# Antibody substitutions against a DUF3194 domain-containing protein

The target, a DUF3194 domain-containing protein from the TACK group: METVEDIGLPELTSEQIEELCSVAEEAARKHVLSKVSPKRIESLNISVETEGTKPVTITVDVEVSLSPIMKNFNVEKLADEAVKEAFSSVEKYLRELKCQSEK

The starting antibody Fv, numbered sequentially along each chain: VH: QVQLVESGGGVVQPGRSLRLSCAASGFNFSRYNMHWVRQAPGKGLEWVAVMKSYDGKKDYVDSVKGRFTISRDNSKNTLYLQMNRLRAEDTAVYYCARQHPRQFLINGLIPAKFMDVWGQGTTVTVSS VL: DIQMTQSPSSLSASVGDRVTITCRASQGIGYYLGWYQQKPGKAPKRLIYAAGSLASGVPSRFSGSGSGTEFTLTISSVQPEDFVTYYCLQQDSTPYTFGGGTKVEIK

Predicted starting complex, target first:
């Protein structure tokens, strides 16, 4: 079981939340494109939503549709990996924010 | 509108079987972890089982292991609970509930394992 | 298994009172604590998730606090519709476990 550490950040600004969502989306997109050629992708939809203030929750959803040639490709596993990359990038962003906010 | 509707409850004798259904609508059922929770008459709530969306893993409360089986049919947007060798202590209202598996708390990137929408319940009575 | 000790099991209050309900976990559960409201004959309704986040559509008079092993639900000014039963739920690990419930009664 993974151990998850509380980062202990103050309340995020709306601008920080927007940047965090962009970081998540970009990481998810980059991961998908690193595994599957754009020519084989019929659609790629990435949604990132946030809720709450203390704590803030984030929902990352990745929908991938591939060309029929890719019938046996595991799109659900690809989506899960992309979500994990998104959260890894969000964690890096948040840790950098904590370092900048410390005196 | 997001909705969960349980059915299949009834009155049965100890040792018999029942199959509960939970019909889902208004959301992408295949994406959600699904749970069963029960409440004995005049008692508190007890979590019973989960079936995870993408890896299909299941877990149960100890008192029902080996007797109850959770399953789902994504083509019918329906969750099931097969209840075998029923006992008097299984008498309860049974609820289904959904949980988004890709929701995280930002303050530590902790999976937000929270059930958010519940059905109205179906009643199971096991009496001799 | 993680045991949740909820207190009090019942309490009496008048409309407008501040009401406080507590839950203690037998081991640390981080922020994986939800609060649910249940009206007689109805399914539970989520009030609070992640220990302190207010669920959509829930009045701002409800708040939650705590982390680790000790958690609190507060109703800042109880209203007539709030005289019902409340449960905490840990969702850190399966089996998920509920507190024993708190019935809030009109004085």
């Amino acid at each position: 079981m993974e151990t998850v550490e509380d980062i202990g950040l103050p309340e995020l600004t709306s601008e920080q939340i927007e940047e965090l969502c962009s970081v998540a989306e970009e990481a998810a997109r980059k991961h998908v494109l690193s595994k599957v050629s754009p020519k084989r992708i019929e659609s790629l939809n990435i949604s990132v939503e946030t809720e709450g203030t203390k704590p803030v929750t984030i929902t990352v959803d990745v929908e991938v549709s591939l060309s029929p040639i890719m019938k046996n490709f595991n799109v659900e596993k690809l989506a899960d990996e992309a979500v994990k990359e998104a959260f890894s990038s969000v964690e890096k962003y948040l840790r950098e924010l904590k370092c900048q906010s410390e005196k | 509108q997001v909705q969960l509707v349980e059915s299949g409850g009834g009155v049965v004798q100890p040792g018999r079987s029942l199959r509960l259904s939970c019909a889902a609508s208004g959301f992408n059922f295949s994406r959600y972890n699904m749970h069963w929770v029960r409440q004995a008459p005049g008692k508190g709530l007890e979590w019973v089982a989960v079936m995870k969306s993408y890896d299909g893993k299941k877990d149960y409360v100890d008192s029902v292991k080996g007797r109850f089986t959770i399953s789902r049919d994504n083509s019918k947007n329906t969750l099931y609970l097969q209840m075998n060798r029923l006992r008097a202590e299984d008498t309860a209202v049974y609820y289904c509930a959904r949980q988004h598996p890709r929701q995280f708390l930002i303050n530590g990137l902790i999976p937000a394992k929270f059930m958010d929408v519940w059905g109205q319940g179906t009643t199971v009575t096991v009496s001799s | 298994d993680i045991q949740m000790t909820q207190s009090p099991s019942s309490l009496s209050a008048s409309v407008g009172d501040r009401v406080t309900i507590t839950c203690r976990a037998s081991q640390g559960i981080g922020y994986y604590l939800g609060w649910y409201q249940q009206k007689p004959g109805k399914a539970p309704k989520r009030l609070i998730y992640a220990a302190g986040s207010l669920a959509s559509g829930v009045p701002s008079r409800f708040s939650g606090s705590g982390s680790g092993t000790e958690f609190t639900l507060t109703i800042s000014s109880v209203q007539p519709e709030d005289f019902v039963t409340y449960y905490c739920l840990q969702q850190d690990s399966t089996p998920y476990t509920f507190g024993g419930g708190t019935k809030v009664e009109i004085k």

All structures and effects on binding were computed, not measured.

## Variant 1

Heavy Gln103His and light Ala50Trp were applied to the starting design, which had no reliable pose and thus no assignable contacts. The predicted effect was negative. The pose remained uncertain, offering no explanation.

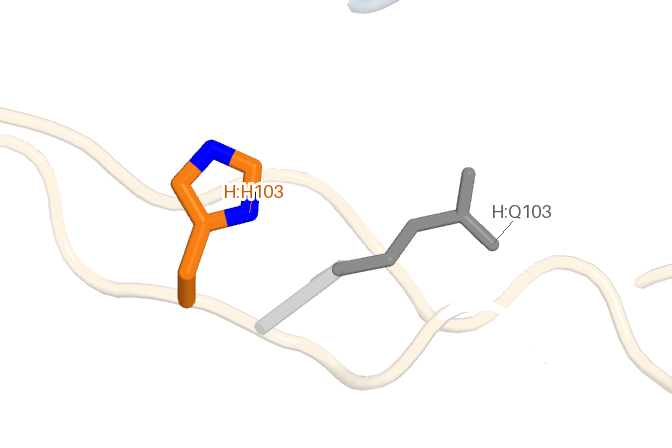
Heavy Gln103His with the old binder overlaid on the new pose: old side chain gray, new orange, and target residues (none close enough here) blue. These views use one predicted model apiece and draw its polar contacts as dashes; a bond that most other predictions lack is treated as absent in the text.

## Variant 2

Heavy Phe104Leu/Asn107Asp and light Gly30Ser also altered the starting design. This variant was predicted to bind far more tightly and was carried forward. Heavy Leu104 packed against target Ile58, Phe87 and Val90, while heavy residues 104 and 107 formed backbone hydrogen bonds with target Ile58 and Ile7, respectively. Together these probably anchored CDR-H3; light Ser30 made no lasting contact.

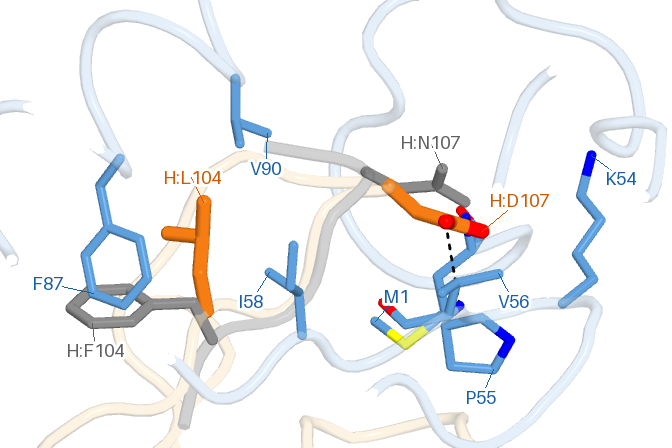
Heavy Asn107Asp/Phe104Leu with target Pro55, Ile58, Phe87 and Val90.

## Variant 3

Heavy Arg31Asp/Gln103Phe/Leu109Asn accompanied light Ala51Lys. Arg31 had formed a salt bridge with target Glu63, Gln103 had hydrogen-bonded to target Thr59, and Leu109 had touched target Ile7 and Glu91; Ala51 had no steady contact. The combination was predicted to be severely damaging. No reliable pose remained, though placing aspartate near a glutamate may have contributed.

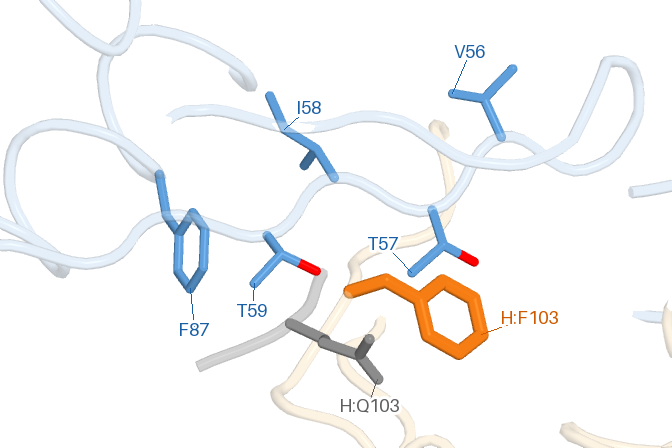
Heavy Gln103Phe overlaid on the earlier pose, with target Thr57 and Thr59.

## Variant 4

Heavy Arg102Pro joined light Tyr31Leu/Gly52Leu. Arg102 had bonded to the backbone of target Val60 and formed a salt bridge with target Asp80. Tyr31 had touched target Val4, and Gly52 nothing consistently. The predicted effect was strongly negative, and the pose became too uncertain to show why.

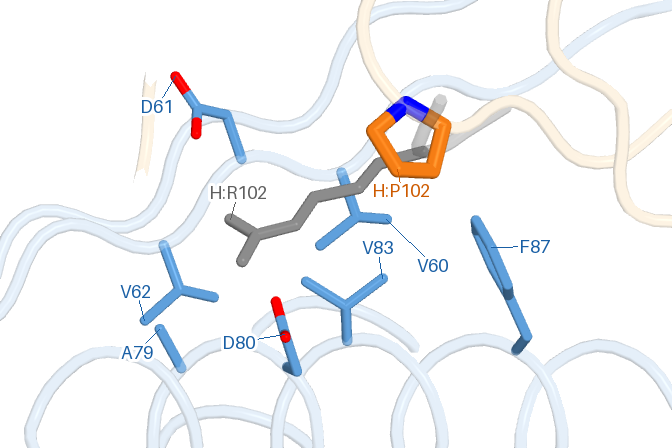
Heavy Arg102Pro with target Val60, Asp80 and Val83.

## Variant 5

Heavy Leu104Met/Asp107Asn/Leu109Tyr changed residues contacting target Ile58, Phe87 and Val90 (Leu104), Ile7 and Pro55 (Asp107), and Ile7 and Glu91 (Leu109). Weaker binding was predicted. Met104 missed target Val90, and both Asn107 and Tyr109 lost target Ile7. These losses apparently outweighed new contacts with target Val56, Leu94 and Arg95.

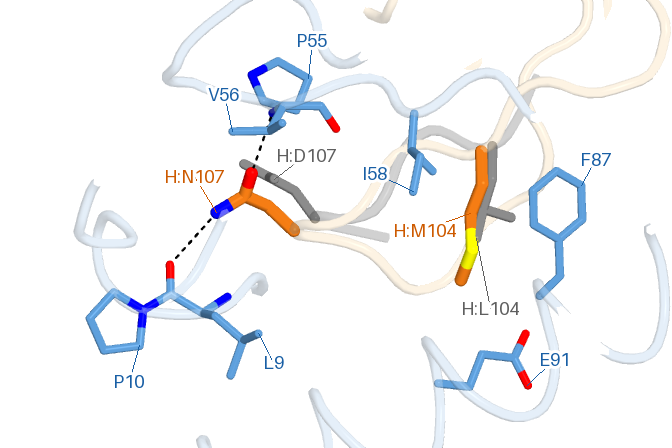
Heavy Asp107Asn/Leu104Met with target Pro55, Val56, Ile58 and Phe87.

## Variant 6

Heavy Gly108His and light Gly52Leu replaced two glycines, the first grazing target Glu5 and the second without steady contact. The pair was predicted to be beneficial and was kept. Heavy His108 packed against target Asp6, and heavy Arg102 gained a hydrogen bond to the backbone of target Val62. The added side chain at 108 plausibly helped, as light Leu52 still lacked a partner.

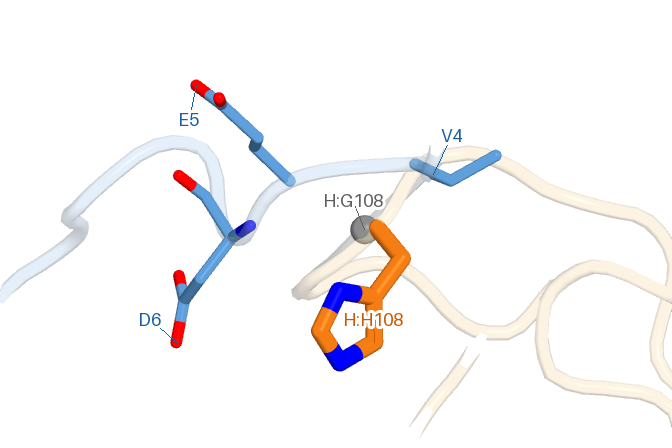
Heavy Gly108His with target Val4, Glu5 and Asp6.

## Variant 7

In heavy Tyr54Arg/Leu104Phe, the tyrosine had rested against target Glu76 and the leucine against target Ile58 and Phe87. This variant was predicted to bind much more weakly. Arg54 only brushed target Asp80, while Phe104 kept the leucine's partners. The ring may have fitted less well, but the contacts did not establish this.

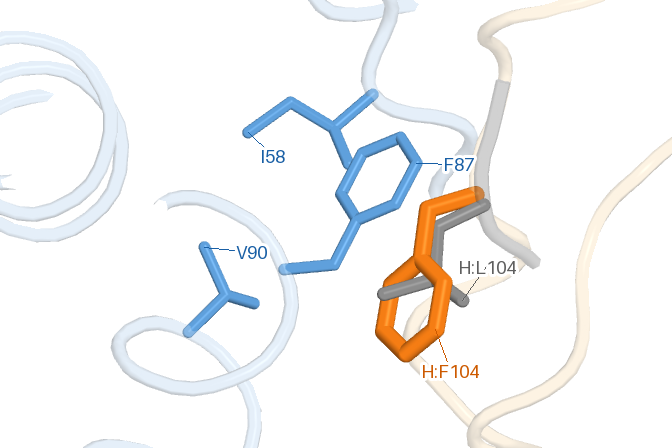
Heavy Leu104Phe with target Ile58, Phe87 and Val90.

## Variant 8

Heavy Arg31Ile/Leu105Ile replaced an arginine salt-bridged to target Asp61 and Glu63 and a leucine touching target Pro55. The predicted effect was neutral, leaving the best design so far unchanged. Both isoleucines made only glancing contacts, while heavy Asn28 gained a hydrogen bond to target Glu63. The salt bridges seemed dispensable, perhaps because water competes for exposed charges.

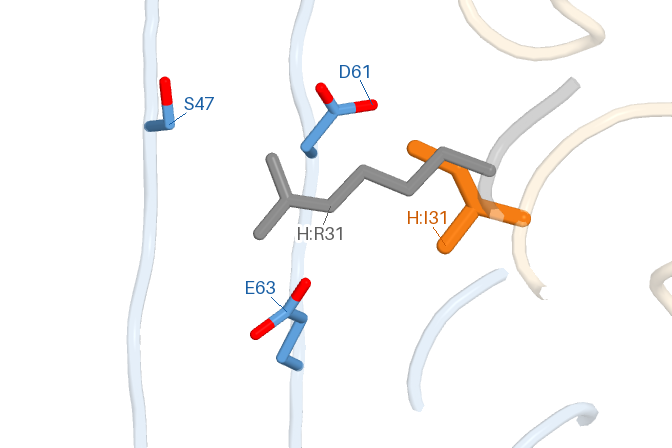
Heavy Arg31Ile with target Asp61 and Glu63.

## Variant 9

Heavy His100Asn/Leu109Arg altered a histidine contacting target Thr59 and Asp61 and a leucine contacting target Ile7 and Glu91. The substitutions were predicted to be highly deleterious. Asn100 lost the hydrogen bond to target Asp61, and Arg109 kept only target Glu91. A charged side chain was probably a poor replacement for leucine's nonpolar packing.

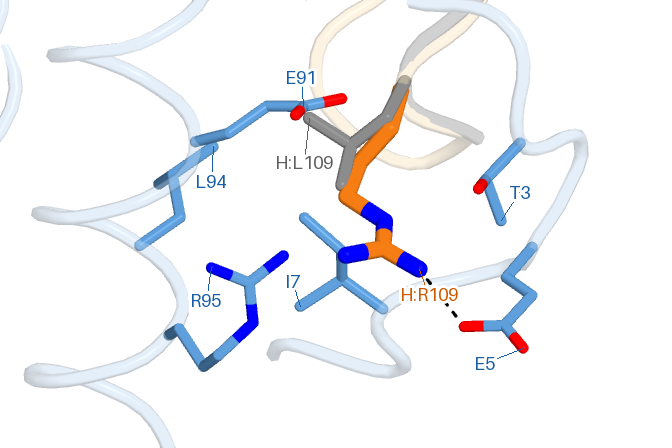
Heavy Leu109Arg with target Ile7, Glu91, Leu94 and Arg95.

## Variant 10

Heavy Arg102Pro/Gln103Thr/Pro111Arg came with light Tyr31Leu. Arg102 had engaged target Val60, Val62, Ala79, Asp80 and Val83; Gln103, target Thr59; and Tyr31, target Val4. Pro111 had no steady partner. Tighter binding was predicted, making this the best design so far.

The pose shifted. Heavy Arg111 packed on target Phe87, hydrogen-bonded to Ser88 and formed a salt bridge with Glu91, probably offsetting the contacts given up at heavy 102. Heavy Thr103 and light Leu31 kept their predecessors' partners. Arg102Pro and Tyr31Leu had also appeared in variant 4, so their effect seemed to depend on context.

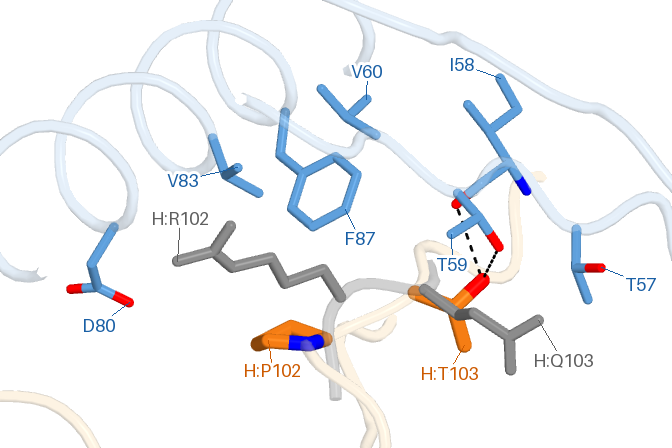
Heavy Arg102Pro/Gln103Thr with target Thr59, Val60, Asp80 and Phe87.

## Variant 11

Heavy Ile106Val/Leu109Arg changed two nonpolar residues. Ile106 had packed against target Leu12, Val56, Ile58 and Leu94, and Leu109 against target Ile7, Glu91, Leu94 and Arg95. The predicted effect was sharply negative. The shorter Val106 lost target Leu12 and Ile58, and Arg109 lay near target Arg95, suggesting both poorer packing and charge repulsion.

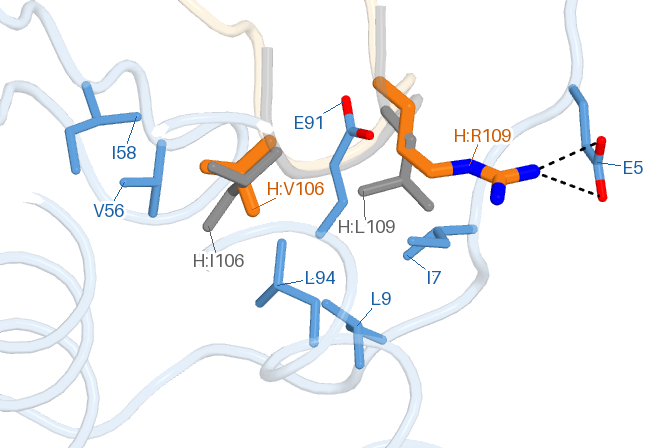
Heavy Ile106Val/Leu109Arg with target Ile7, Val56, Ile58 and Leu94.

## Variant 12

Heavy Arg31Trp/Pro102Val/Leu109Thr came next. Arg31 had contacted target Asp61, Val62 and Ala79, Pro102 had skimmed target Phe87, and Leu109 had spanned target Ile7 and Leu94. Far weaker binding was predicted. Without a dependable pose, the cause could not be located.

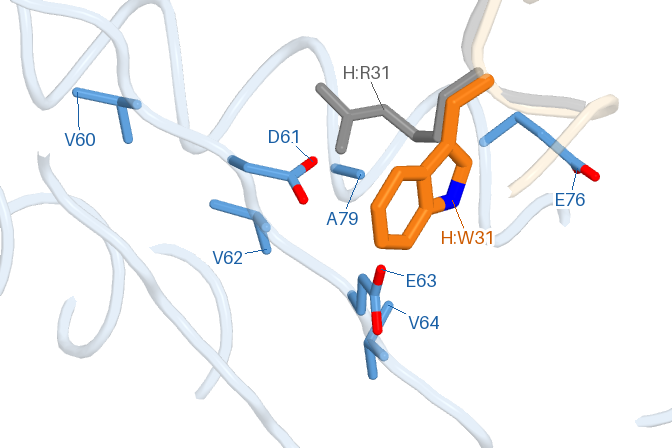
Heavy Arg31Trp overlaid on the earlier pose, with target Asp61, Val62 and Glu63.

## Variant 13

Heavy Leu104Val/Arg111Trp replaced the leucine touching target Phe87, Val90 and Glu91 and the arginine bonded to target Ser88 and Glu91. These were predicted to be very damaging. Val104 packed only against target Phe87, while Trp111 lay on target Lys84 and Phe87 without the polar bonds. Either loss could have weakened the hold on this helix.

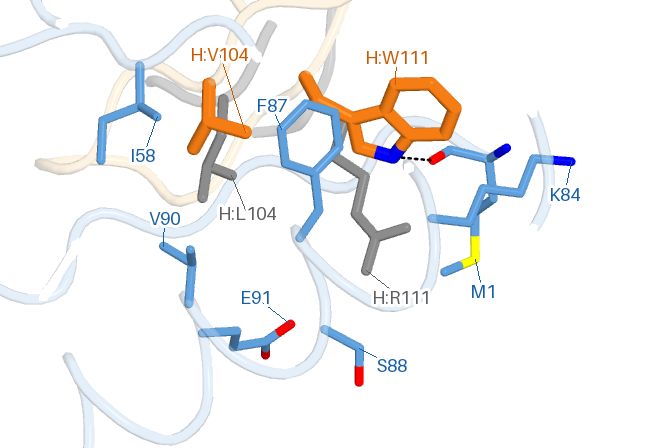
Heavy Leu104Val/Arg111Trp with target Lys84, Phe87, Ser88 and Glu91.

## Variant 14

Heavy Leu109His was paired with light Ser30Asp. The leucine had contacted target Ile7, Glu91, Leu94 and Arg95, whereas the serine had just reached target Val4. The variant was predicted to bind much more weakly. Heavy His109 retained only target Glu91, light Asp30 had no stable contact, and heavy Asp107 lost a salt bridge to target Lys54. Reduced nonpolar packing was again a likely contributor.

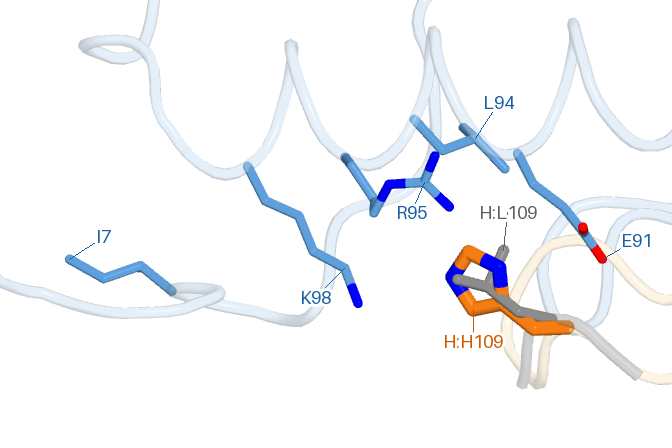
Heavy Leu109His with target Ile7, Glu91, Leu94 and Arg95.

## Variant 15

Heavy Pro102Tyr/Leu109Trp put aromatic rings in place of the proline near target Phe87 and the leucine between target Ile7 and Leu94. The predicted effect was negative. Tyr102 gained hydrogen bonds to target Val60 and Asp80, but Trp109 missed target Ile7, and heavy Leu104 lost target Val90 and Glu91. The rings may have displaced their neighbours.

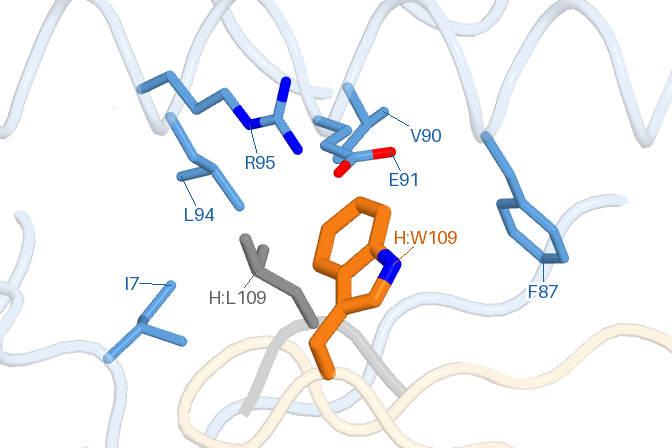
Heavy Leu109Trp with target Ile7, Val90, Glu91 and Leu94.

## Variant 16

In heavy Asn28Lys/Leu104Val, the asparagine had grazed target Glu63 and the leucine had touched target Phe87, Val90 and Glu91. The pair was predicted to be strongly deleterious. Although Lys28 formed a salt bridge with target Glu63, Val104 missed target Val90 and Glu91, as in variant 13. Valine was probably too short.

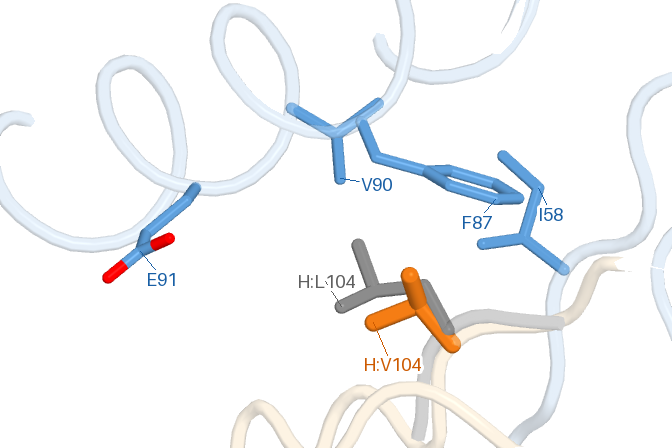
Heavy Leu104Val with target Ile58, Phe87, Val90 and Glu91.

## Variant 17

Heavy Asn28Leu/Thr103Asp/Leu104Tyr altered residues beside target Glu63, Thr59 and Phe87, respectively. A large negative effect was predicted. No credible pose emerged, so crowding by the tyrosine was only a conjecture.

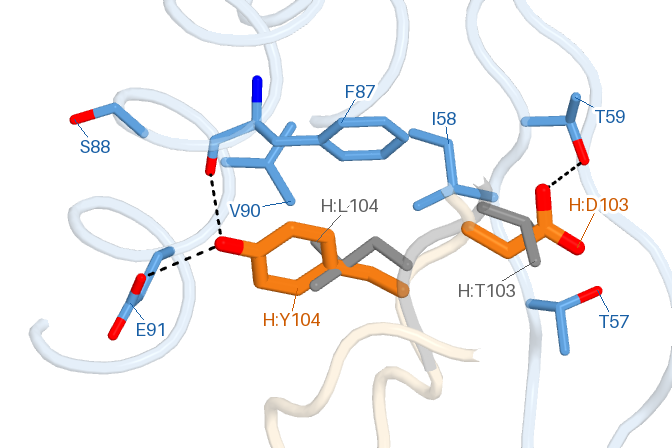
Heavy Leu104Tyr/Thr103Asp with target Ile58, Thr59, Phe87 and Val90.

## Variant 18

Heavy Arg31Gln/Tyr54Ser replaced the arginine contacting target Asp61, Val62 and Ala79 and the tyrosine lying on target Glu76, Lys77 and Asp80. The change was predicted to be advantageous and was retained. Gln31 hydrogen-bonded to the backbone of target Val64, the backbone of Ser54 to target Asn74, and heavy Tyr32 to target Asp61. Smaller side chains may have let these loops settle closer.

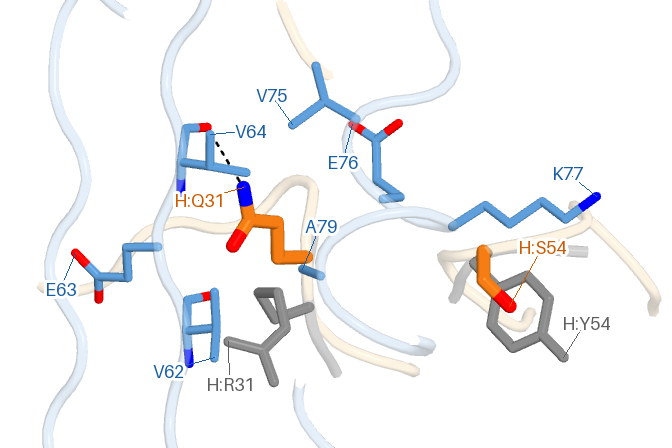
Heavy Arg31Gln/Tyr54Ser with target Val64, Glu76 and Lys77.

## What the predictions favor

The best design overall combined variants 2, 6, 10 and 18, had a confident modelled interface, and was predicted to bind far more tightly than the start: VH: QVQLVESGGGVVQPGRSLRLSCAASGFNFSQYNMHWVRQAPGKGLEWVAVMKSSDGKKDYVDSVKGRFTISRDNSKNTLYLQMNRLRAEDTAVYYCARQHPPTLLIDHLIRAKFMDVWGQGTTVTVSS VL: DIQMTQSPSSLSASVGDRVTITCRASQGISLYLGWYQQKPGKAPKRLIYAALSLASGVPSRFSGSGSGTEFTLTISSVQPEDFVTYYCLQQDSTPYTFGGGTKVEIK

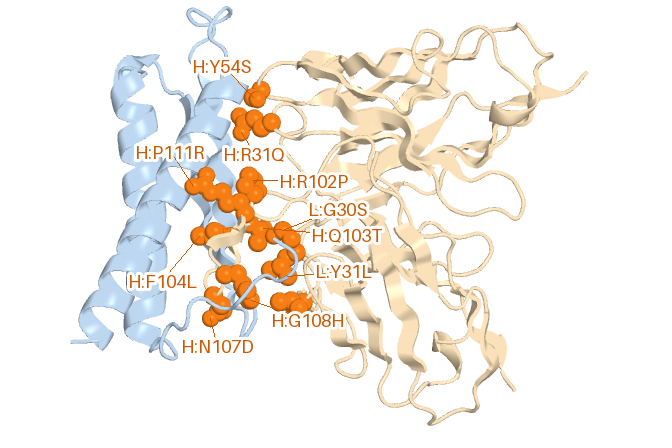
The final complex, with the target pale blue, the binder pale orange and side chains differing from the start as orange spheres.

The predictions favor a CDR-H3 whose backbone pairs with a target strand, heavy 102, 104 and 106 meeting target Val60, Ile58 and Val56. Medium-sized aliphatic side chains suit the adjoining nonpolar surface: heavy Leu104 against target Phe87 and Val90, heavy Ile106 against target Leu20 and Leu94, and heavy Leu109 against target Ile7.

Around this core, they favor polar partners: heavy Thr103 for target Thr59, heavy Asp107 for target Lys54, heavy His108 beside target Asp6, and heavy Arg111 for target Ser88 and Glu91. Uncharged polar residues suit heavy 31 and 54, and light Leu31 covers target Val4.

They argue against shortening heavy 104 or 106, aromatic rings at 104 or 109, and polar or charged residues at 109. Because substitutions always came in groups, each preference is an inference.